# Shaping a minibinder for Luminal-binding protein 3-like

The target is Luminal-binding protein 3-like, from green plants.

Target sequence: MVKEAEMFAEEDKKIKESINAKNRFENYVYNMKSTINDKDKLADKIESDDKEMMESALKEAMEWLDDNQKAEKEDFDEKLKELEQVCNPIIKKVYDKSGGARSPSESDDDDDNIHEL

Starting binder sequence: QEESDESDAGAELVDALFRAILELQDKINDEVDKSGDDDPSARQLVNAIFDLLFDLLILLIIAAES

In silico complex, binder last:
């Protein structure tokens, strides 16, 4: 009797955890997909090869999601981790290529180098 | 006021923000899970927080490129 109550409570907890993990996974997929395909965001700032790598990973993730709607939390978290390992370094590379938090205190407002030198 | 040099601190900021987003998401999900109910508004809140944090990260990157 106690073992059955413990199994029942554990099963309910796993279902809630999987729903939360699925939601996190969907959020990442949709936000990242929007980011790399929106010209007002990063679409024009990501190298073509990197963008194709991200889109391939996102497409695979969405197809997996479609086939695995009732997966466990660990499955969603593993897929999310795989996506992050592909996408996060590319996002960081975009930031690094931009000069990493430039100092826009109007030091180069006129591009004097271009004009004279 | 502006900083004199931001070369190394700026590059690490994106990585730290992404880790912070993941940890915050994990804490919020854990709190929802501890409440013991299927609360759709809690999941909507998690979604909204993630969307906002993700957008802030992207805006930071865009600002750095401007």
């Amino acid at each position: 009797m106690v073992k059955e109550a413990e199994m029942f409570a554990e099963e309910d907890k796993k279902i809630k955890e999987s729903i939360n993990a699925k939601n996190r996974f969907e959020n990442y997929v949709y936000n990242m997909k929007s980011t790399i395909n929106d010209k007002d965001k990063l679409a024009d700032k990501i190298e073509s090869d990197d963008k194709e790598m991200m889109e391939s990973a996102l497409k695979e993730a969405m197809e997996w999601l479609d086939d695995n709607q009732k997966a466990e939390k660990e499955d969603f978290d593993e897929k999310l981790k795989e996506l992050e390992q592909v996408c996060n370094p590319i996002i960081k590379k975009v930031y690094d290529k931009s000069g990493g938090a430039r100092s826009p205190s109007e030091s180069d407002d006129d591009d004097d180098n271009i004009h004279e030198l | 006021q502006e900083e004199s040099d931001e070369s190394d601190a700026g590059a690490e900021l994106v990585d730290a923000l992404f880790r912070a987003i993941l940890e915050l998401q994990d804490k919020i999900n854990d709190e929802v899970d501890k409440s013991g109910d299927d609360d759709p508004s809690a999941r909507q809140l998690v979604n909204a927080i993630f969307d906002l944090l993700f957008d802030l990260l992207i805006l930071l990157i865009i600002a750095a490129e401007s």

All structures and binding changes here are computed predictions, not laboratory measurements.

## The second helix and its far end

Problem: Does I61L favor or disfavor binding compared with the starting design?

Solution: It is predicted to disfavor binding, so the starting design remains the current lead. Binder Ile61, on the second helix, rests against target Tyr95. With leucine, the binder cannot be placed reliably. Both residues are hydrophobic and equal in size, which suggests that isoleucine's branching matters.

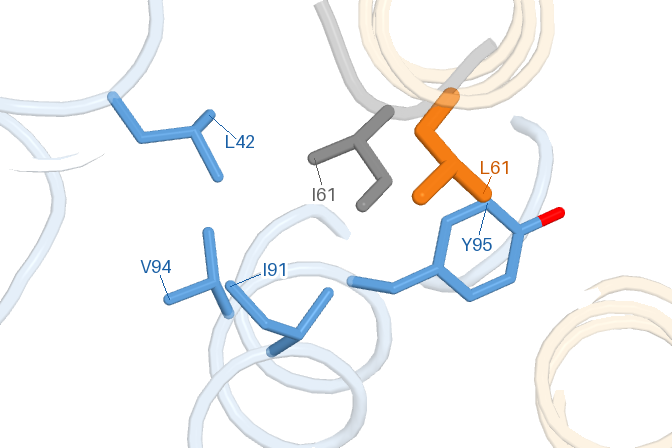
I61L on the earlier pose near target Leu42, Ile91, Val94 and Tyr95, with the old side chain gray, the new one orange and target residues blue. Throughout, dashed lines are the polar contacts of just the one model drawn; the discussion ignores those that don't recur across predictions.

Problem: Does G10F/D38Q/F54T bind better or worse than the current lead?

Solution: Worse, by prediction, and it is dropped. In the lead, binder Gly10 hydrogen-bonds through its backbone to target Tyr95, loop residue Asp38 grazes target Lys16, and Phe54 lies against target Tyr28, Asn31 and Met32. The mutant has no dependable pose. Crowding at position 10 or losing the ring at 54 could be responsible.

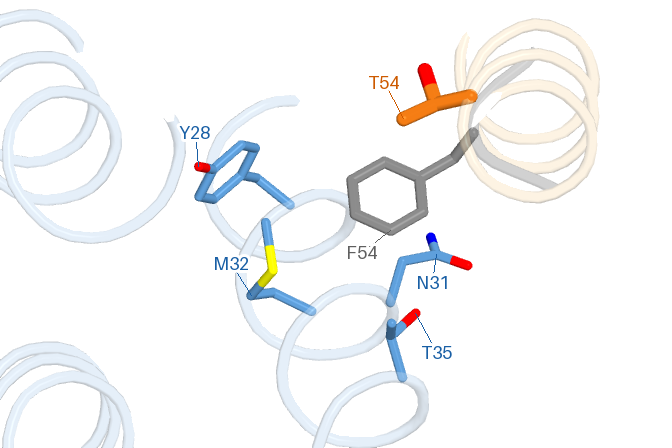
F54T on the earlier pose, with target Tyr28, Asn31, Met32 and Thr35.

Problem: What effect does I62W have on affinity?

Solution: Predicted affinity decreases, and the lead stands. Binder Ile62 sits against target Lys41, whereas the tryptophan mutant's placement is uncertain. The large indole ring may fit poorly here.

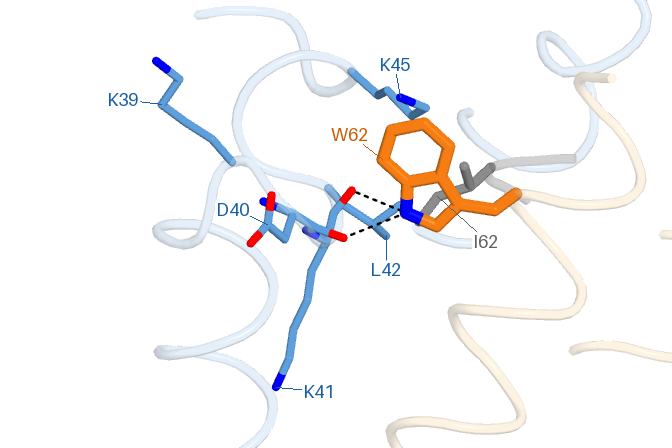
I62W beside target Asp40, Lys41, Leu42 and Lys45.

Problem: Is E2D/D37N/E65R a good or bad idea for binding?

Solution: A good idea: predicted affinity rises, and this becomes the current lead. Binder Arg65 keeps glutamate's contact with target Ser98 but exchanges a salt bridge to target Lys45 for one to Asp111. Binder position 2 stays out of contact, and loop position 37 stops grazing target Lys16. Elsewhere, binder Asp15 gains a salt bridge to target Lys92, and binder Asp33 a hydrogen bond to target Asn20. These polar links may help, though no single replacement can be credited.

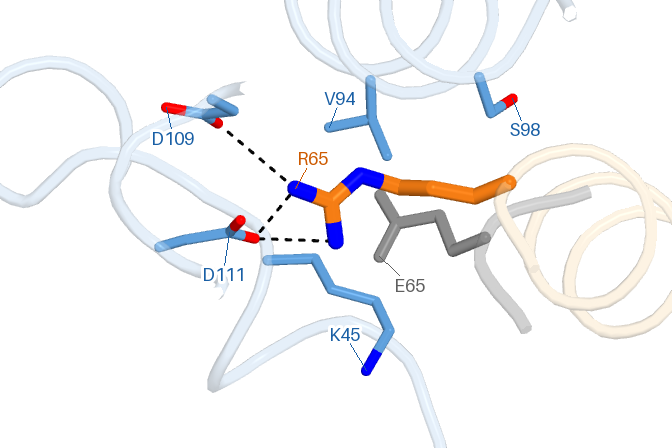
E65R with target Lys45, Ser98 and Asp111.

## The Arg24 patch and the hydrophobic center of the target

Problem: Does N29E favor or disfavor binding?

Solution: It favors modelled binding and is carried forward. On the binder's first helix, Asn29 leans on target Asn20. Glutamate keeps that contact, adding a hydrogen bond to target Asn23 and a salt bridge to target Arg24. Its extra reach and negative charge probably outweigh the lost contact between binder Ile62 and target Leu42.

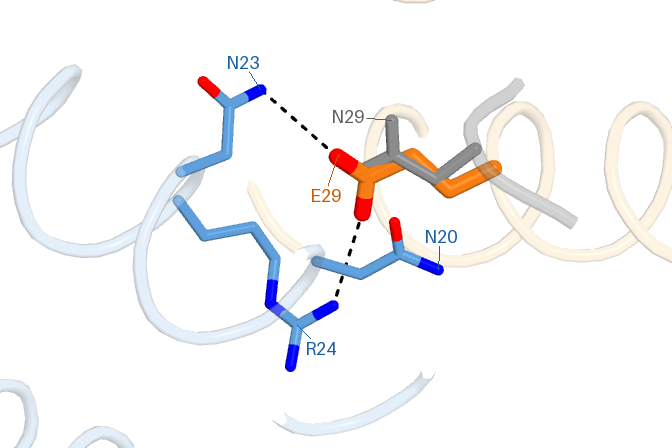
N29E with target Asn20, Asn23 and Arg24.

Problem: Does D26G/F54M/I61Y leave binding better or worse?

Solution: Far worse in the prediction, so the lead is unchanged. Binder Asp26 forms a salt bridge with target Arg24, binder Phe54 covers target Tyr28, Asn31 and Met32, and binder Ile61 meets target Tyr95. Replacing all three leaves no reliable pose. Lost charge, altered packing and glycine's tendency to loosen helices could each contribute.

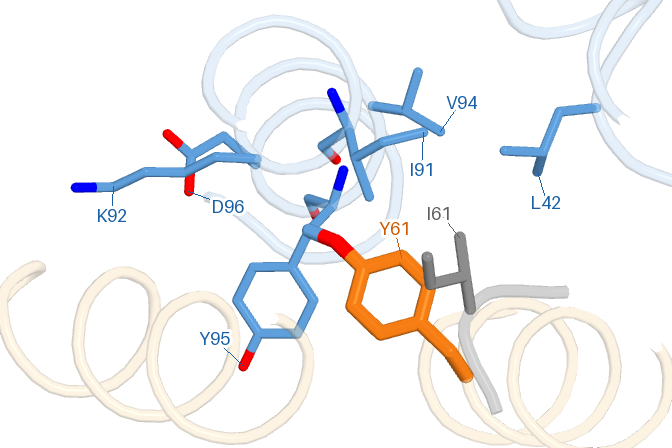
I61Y among target Leu42, Ile91, Val94 and Tyr95.

Problem: How does F18M/N47D/L57Y affect affinity?

Solution: Computed affinity increases, and all three replacements join the lead. Binder Phe18 contacts target Met32, Asn88 and Ile91, while Met18 turns to target Tyr28. Binder Tyr57 reaches target Ile91, where leucine had no steady partner, and binder Asp47 preserves the hydrogen bonds to target Asn23 and Asn27. Binder Val14 and Ile61 also gain target Ile91, and binder Ile62 gains target Lys45. Repacking around target Ile91 may explain the result, but the replacements are not tested separately.

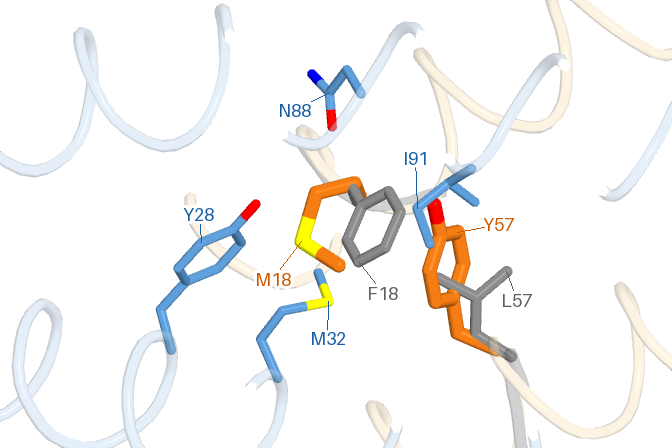
F18M/L57Y with target Tyr28, Met32, Asn88 and Ile91.

Problem: D26E/R65A: good idea or bad idea?

Solution: Good idea; affinity is expected to rise, and the mutant takes the lead. The longer binder Glu26 retains the salt bridge to target Arg24 and adds one to Lys73. Binder Arg65 by now lies near the like-charged target Lys45. Alanine instead nestles against that lysine and hydrogen-bonds through its backbone to target Ser98. Added attraction, relieved repulsion or both may be at work, although binder Tyr57 loosens from target Ile91.

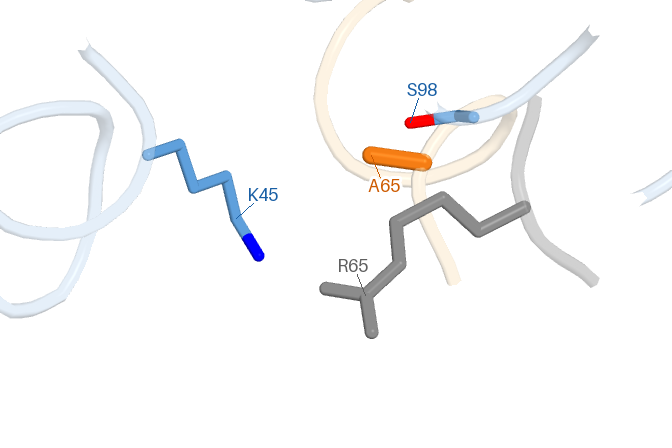
R65A with target Lys45 and Ser98.

Problem: Does E6R/E26L/D55Y favor or disfavor binding?

Solution: It strongly disfavors predicted binding and is set aside. Binder Glu6 has no steady partner, but Glu26 pairs with target Arg24 and Lys73, and Asp55 with target Lys41. The mutant cannot be positioned with confidence. Neither leucine nor tyrosine can supply those salt bridges, a plausible cause of the drop.

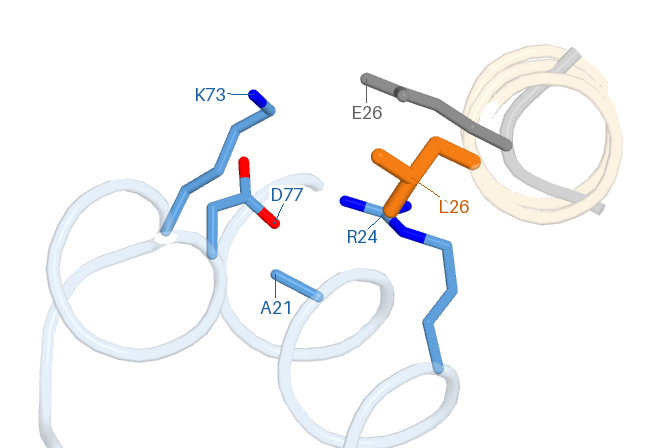
E26L on the earlier pose, near target Arg24, Lys73 and Asp77.

## The middle of the interface and its margins

Problem: Is binding better or worse with E29A/F50L/A65S?

Solution: It is modelled as far worse, and none of these is kept. The binder adopts a different pose. Its Ala29 loses glutamate's contacts with target Asn20 and Arg24. Its Leu50 only brushes target Asn31, where phenylalanine covered Asn27, Tyr28 and Asn31. Its residue 65 moves from target Lys45 and Ser98 to Lys92. Losing a salt bridge and an aromatic contact together may unseat the binder.

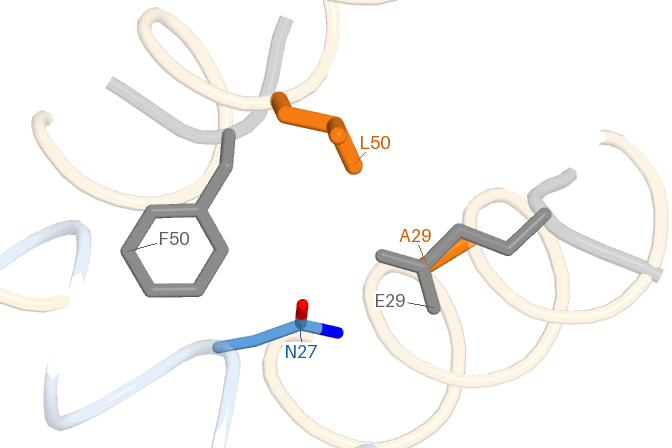
E29A/F50L near target Asn27, with the earlier binder overlaid on the mutant's pose.

Problem: What does F50M do to affinity?

Solution: Predicted affinity decreases sharply, so Phe50 stays. Methionine holds none of the ring's contacts with target Asn27, Tyr28 and Asn31. The pose shifts, and binder Asp15, Met18 and Glu26 lose their packing against target Asn88, Tyr28 and Arg24, respectively. This lone replacement suggests that the flat, rigid ring anchors the wider interface in a way a flexible chain cannot.

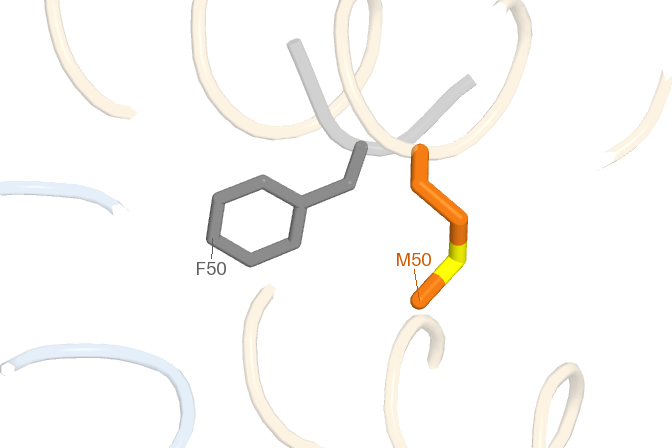
F50M, with the earlier binder overlaid on the mutant's pose and no target residue close enough to draw.

Problem: Is D2K a good or bad idea?

Solution: Neither, really. Predicted binding holds steady, and the lead is retained. Binder position 2 has no lasting target contact with either charge, which probably explains the tolerance. Binder Tyr57 regains its packing against target Ile91 without evident benefit.

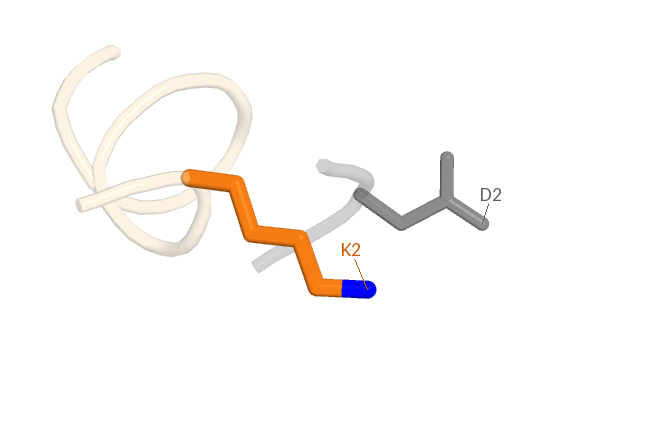
D2K, with the earlier binder superposed on the mutant's pose and no target residue nearby.

Problem: Does L60F favor or disfavor binding?

Solution: It does neither in the prediction and is not adopted. Binder Leu60 has no steady partner, whereas phenylalanine reaches target Tyr95, and binder Tyr57 again meets target Ile91. The contacts do not explain why this extra packing brings no gain.

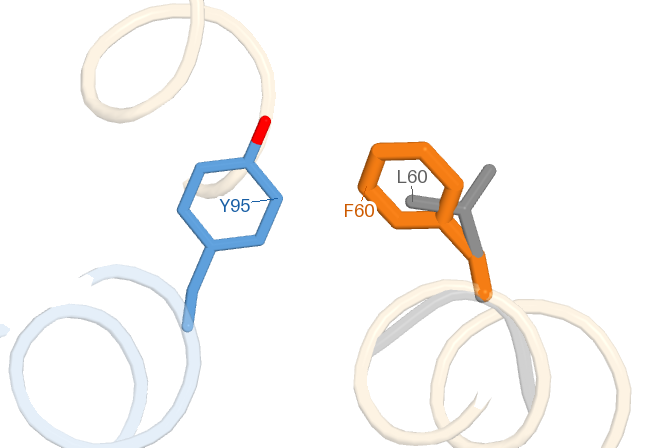
L60F beside target Tyr95.

Problem: Does E3R/R19M/F50L bind better or worse than the current lead?

Solution: Far worse, as computed, and it is discarded. Binder position 3 is out of contact before and after. Binder Arg19 forms a salt bridge with target Glu84, but Met19 lies against target Arg24 in a different pose. Binder Leu50 loses the ring's hold on target Asn27, Tyr28 and Asn31. Given F50M, removing the ring is a likely cause, though the lost salt bridge may add to it.

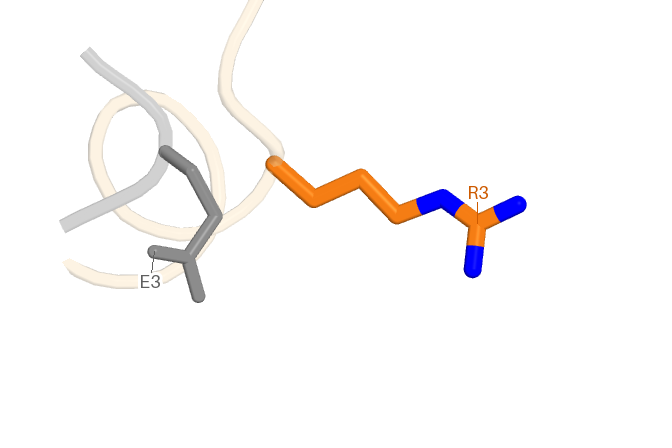
E3R, with the earlier binder overlaid on the mutant's pose and no target residue in range.

Problem: What is the effect of E3A on affinity?

Solution: No effect is discernible in the prediction, so the lead keeps Glu3. Neither side chain at this binder position engages the target steadily, suggesting the charge is dispensable. Binder Tyr57 once more settles against target Ile91.

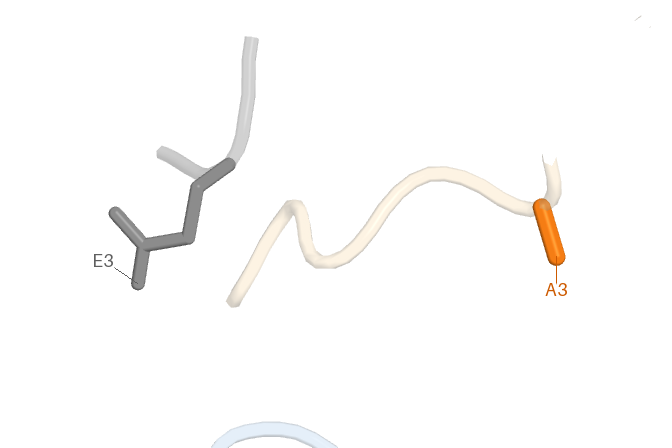
E3A, with the earlier binder superposed on the mutant's pose and no target residue nearby.

Problem: Y57F/I61E: good idea or bad idea for binding?

Solution: Bad idea; predicted binding drops steeply, and the lead stands. Binder Tyr57 only skims target Ile91, but binder Ile61 fits against target Ile91, Val94 and Tyr95. The mutant has no trustworthy pose. Placing a charge in that hydrophobic patch is the likelier cause, consistent with the sensitivity seen in I61L, although Y57F is not tested alone.

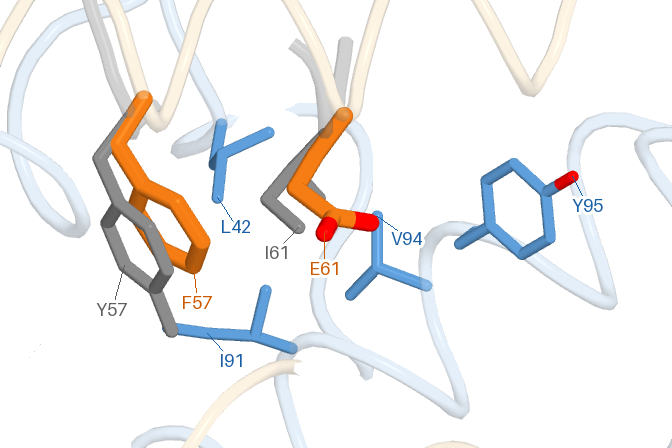
Y57F/I61E with target Leu42, Ile91, Val94 and Tyr95.

Problem: Does E3A/D51N leave binding better or worse?

Solution: Neither; modelled binding looks about equal, and the lead is unchanged. Binder position 3 remains without a partner, and binder Asn51 hydrogen-bonds to target Asn31 just as aspartate does. That bond apparently needs no negative charge.

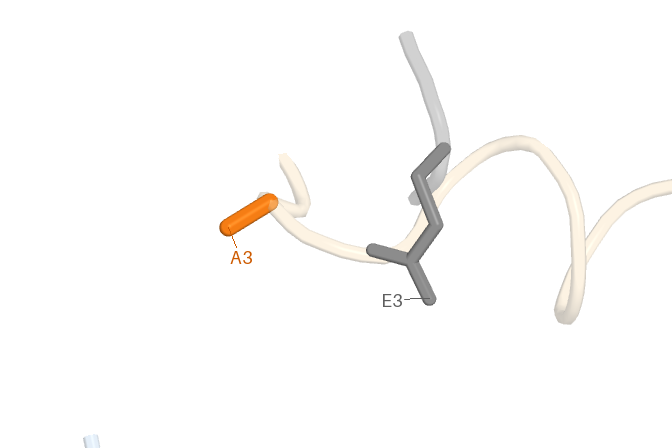
E3A, with the earlier binder laid over the mutant's pose and no target residue close enough to show.

## The whole interface

The best design carries E2D/F18M/D26E/N29E/D37N/N47D/L57Y/E65A. It is predicted to bind far better than the starting design, with a confidently modelled interface.

Final binder sequence: QDESDESDAGAELVDALMRAILELQEKIEDEVDKSGNDDPSARQLVDAIFDLLFDLYILLIIAAAS

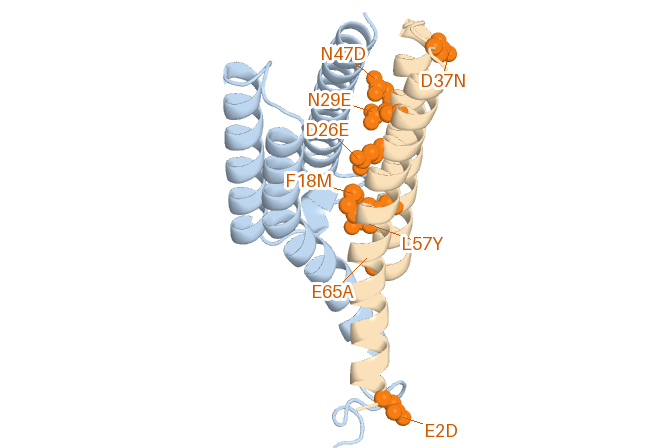
The final complex, with the target pale blue, the binder pale orange and side chains that differ from the start as orange spheres.

The predictions favor a binder with a closely fitted hydrophobic center. The clearest preferences are for phenylalanine at binder position 50, against target Asn27, Tyr28 and Asn31, and isoleucine at 61, against target Ile91, Val94 and Tyr95. Binder Phe54 also appears worth keeping, though it is only replaced in combination.

Around that center, they favor complementary charges: glutamates at binder positions 26 and 29 for target Arg24, with the former also reaching Lys73. With less direct support, binder Asp15, Asp55 and Arg19 pair with target Lys92, Lys41 and Glu84, respectively. Either aspartate or asparagine at binder positions 47 and 51 can hydrogen-bond to the target's asparagines, and a small alanine at 65 fits beside target Lys45.

The predictions argue against aliphatic or sulfur-containing substitutes for the ring at binder position 50, reshaping or charging 61, placing tryptophan at 62, and stripping the acids that face the target's basic residues. Changes at binder positions 2, 3 and 60 appear to offer little on their own.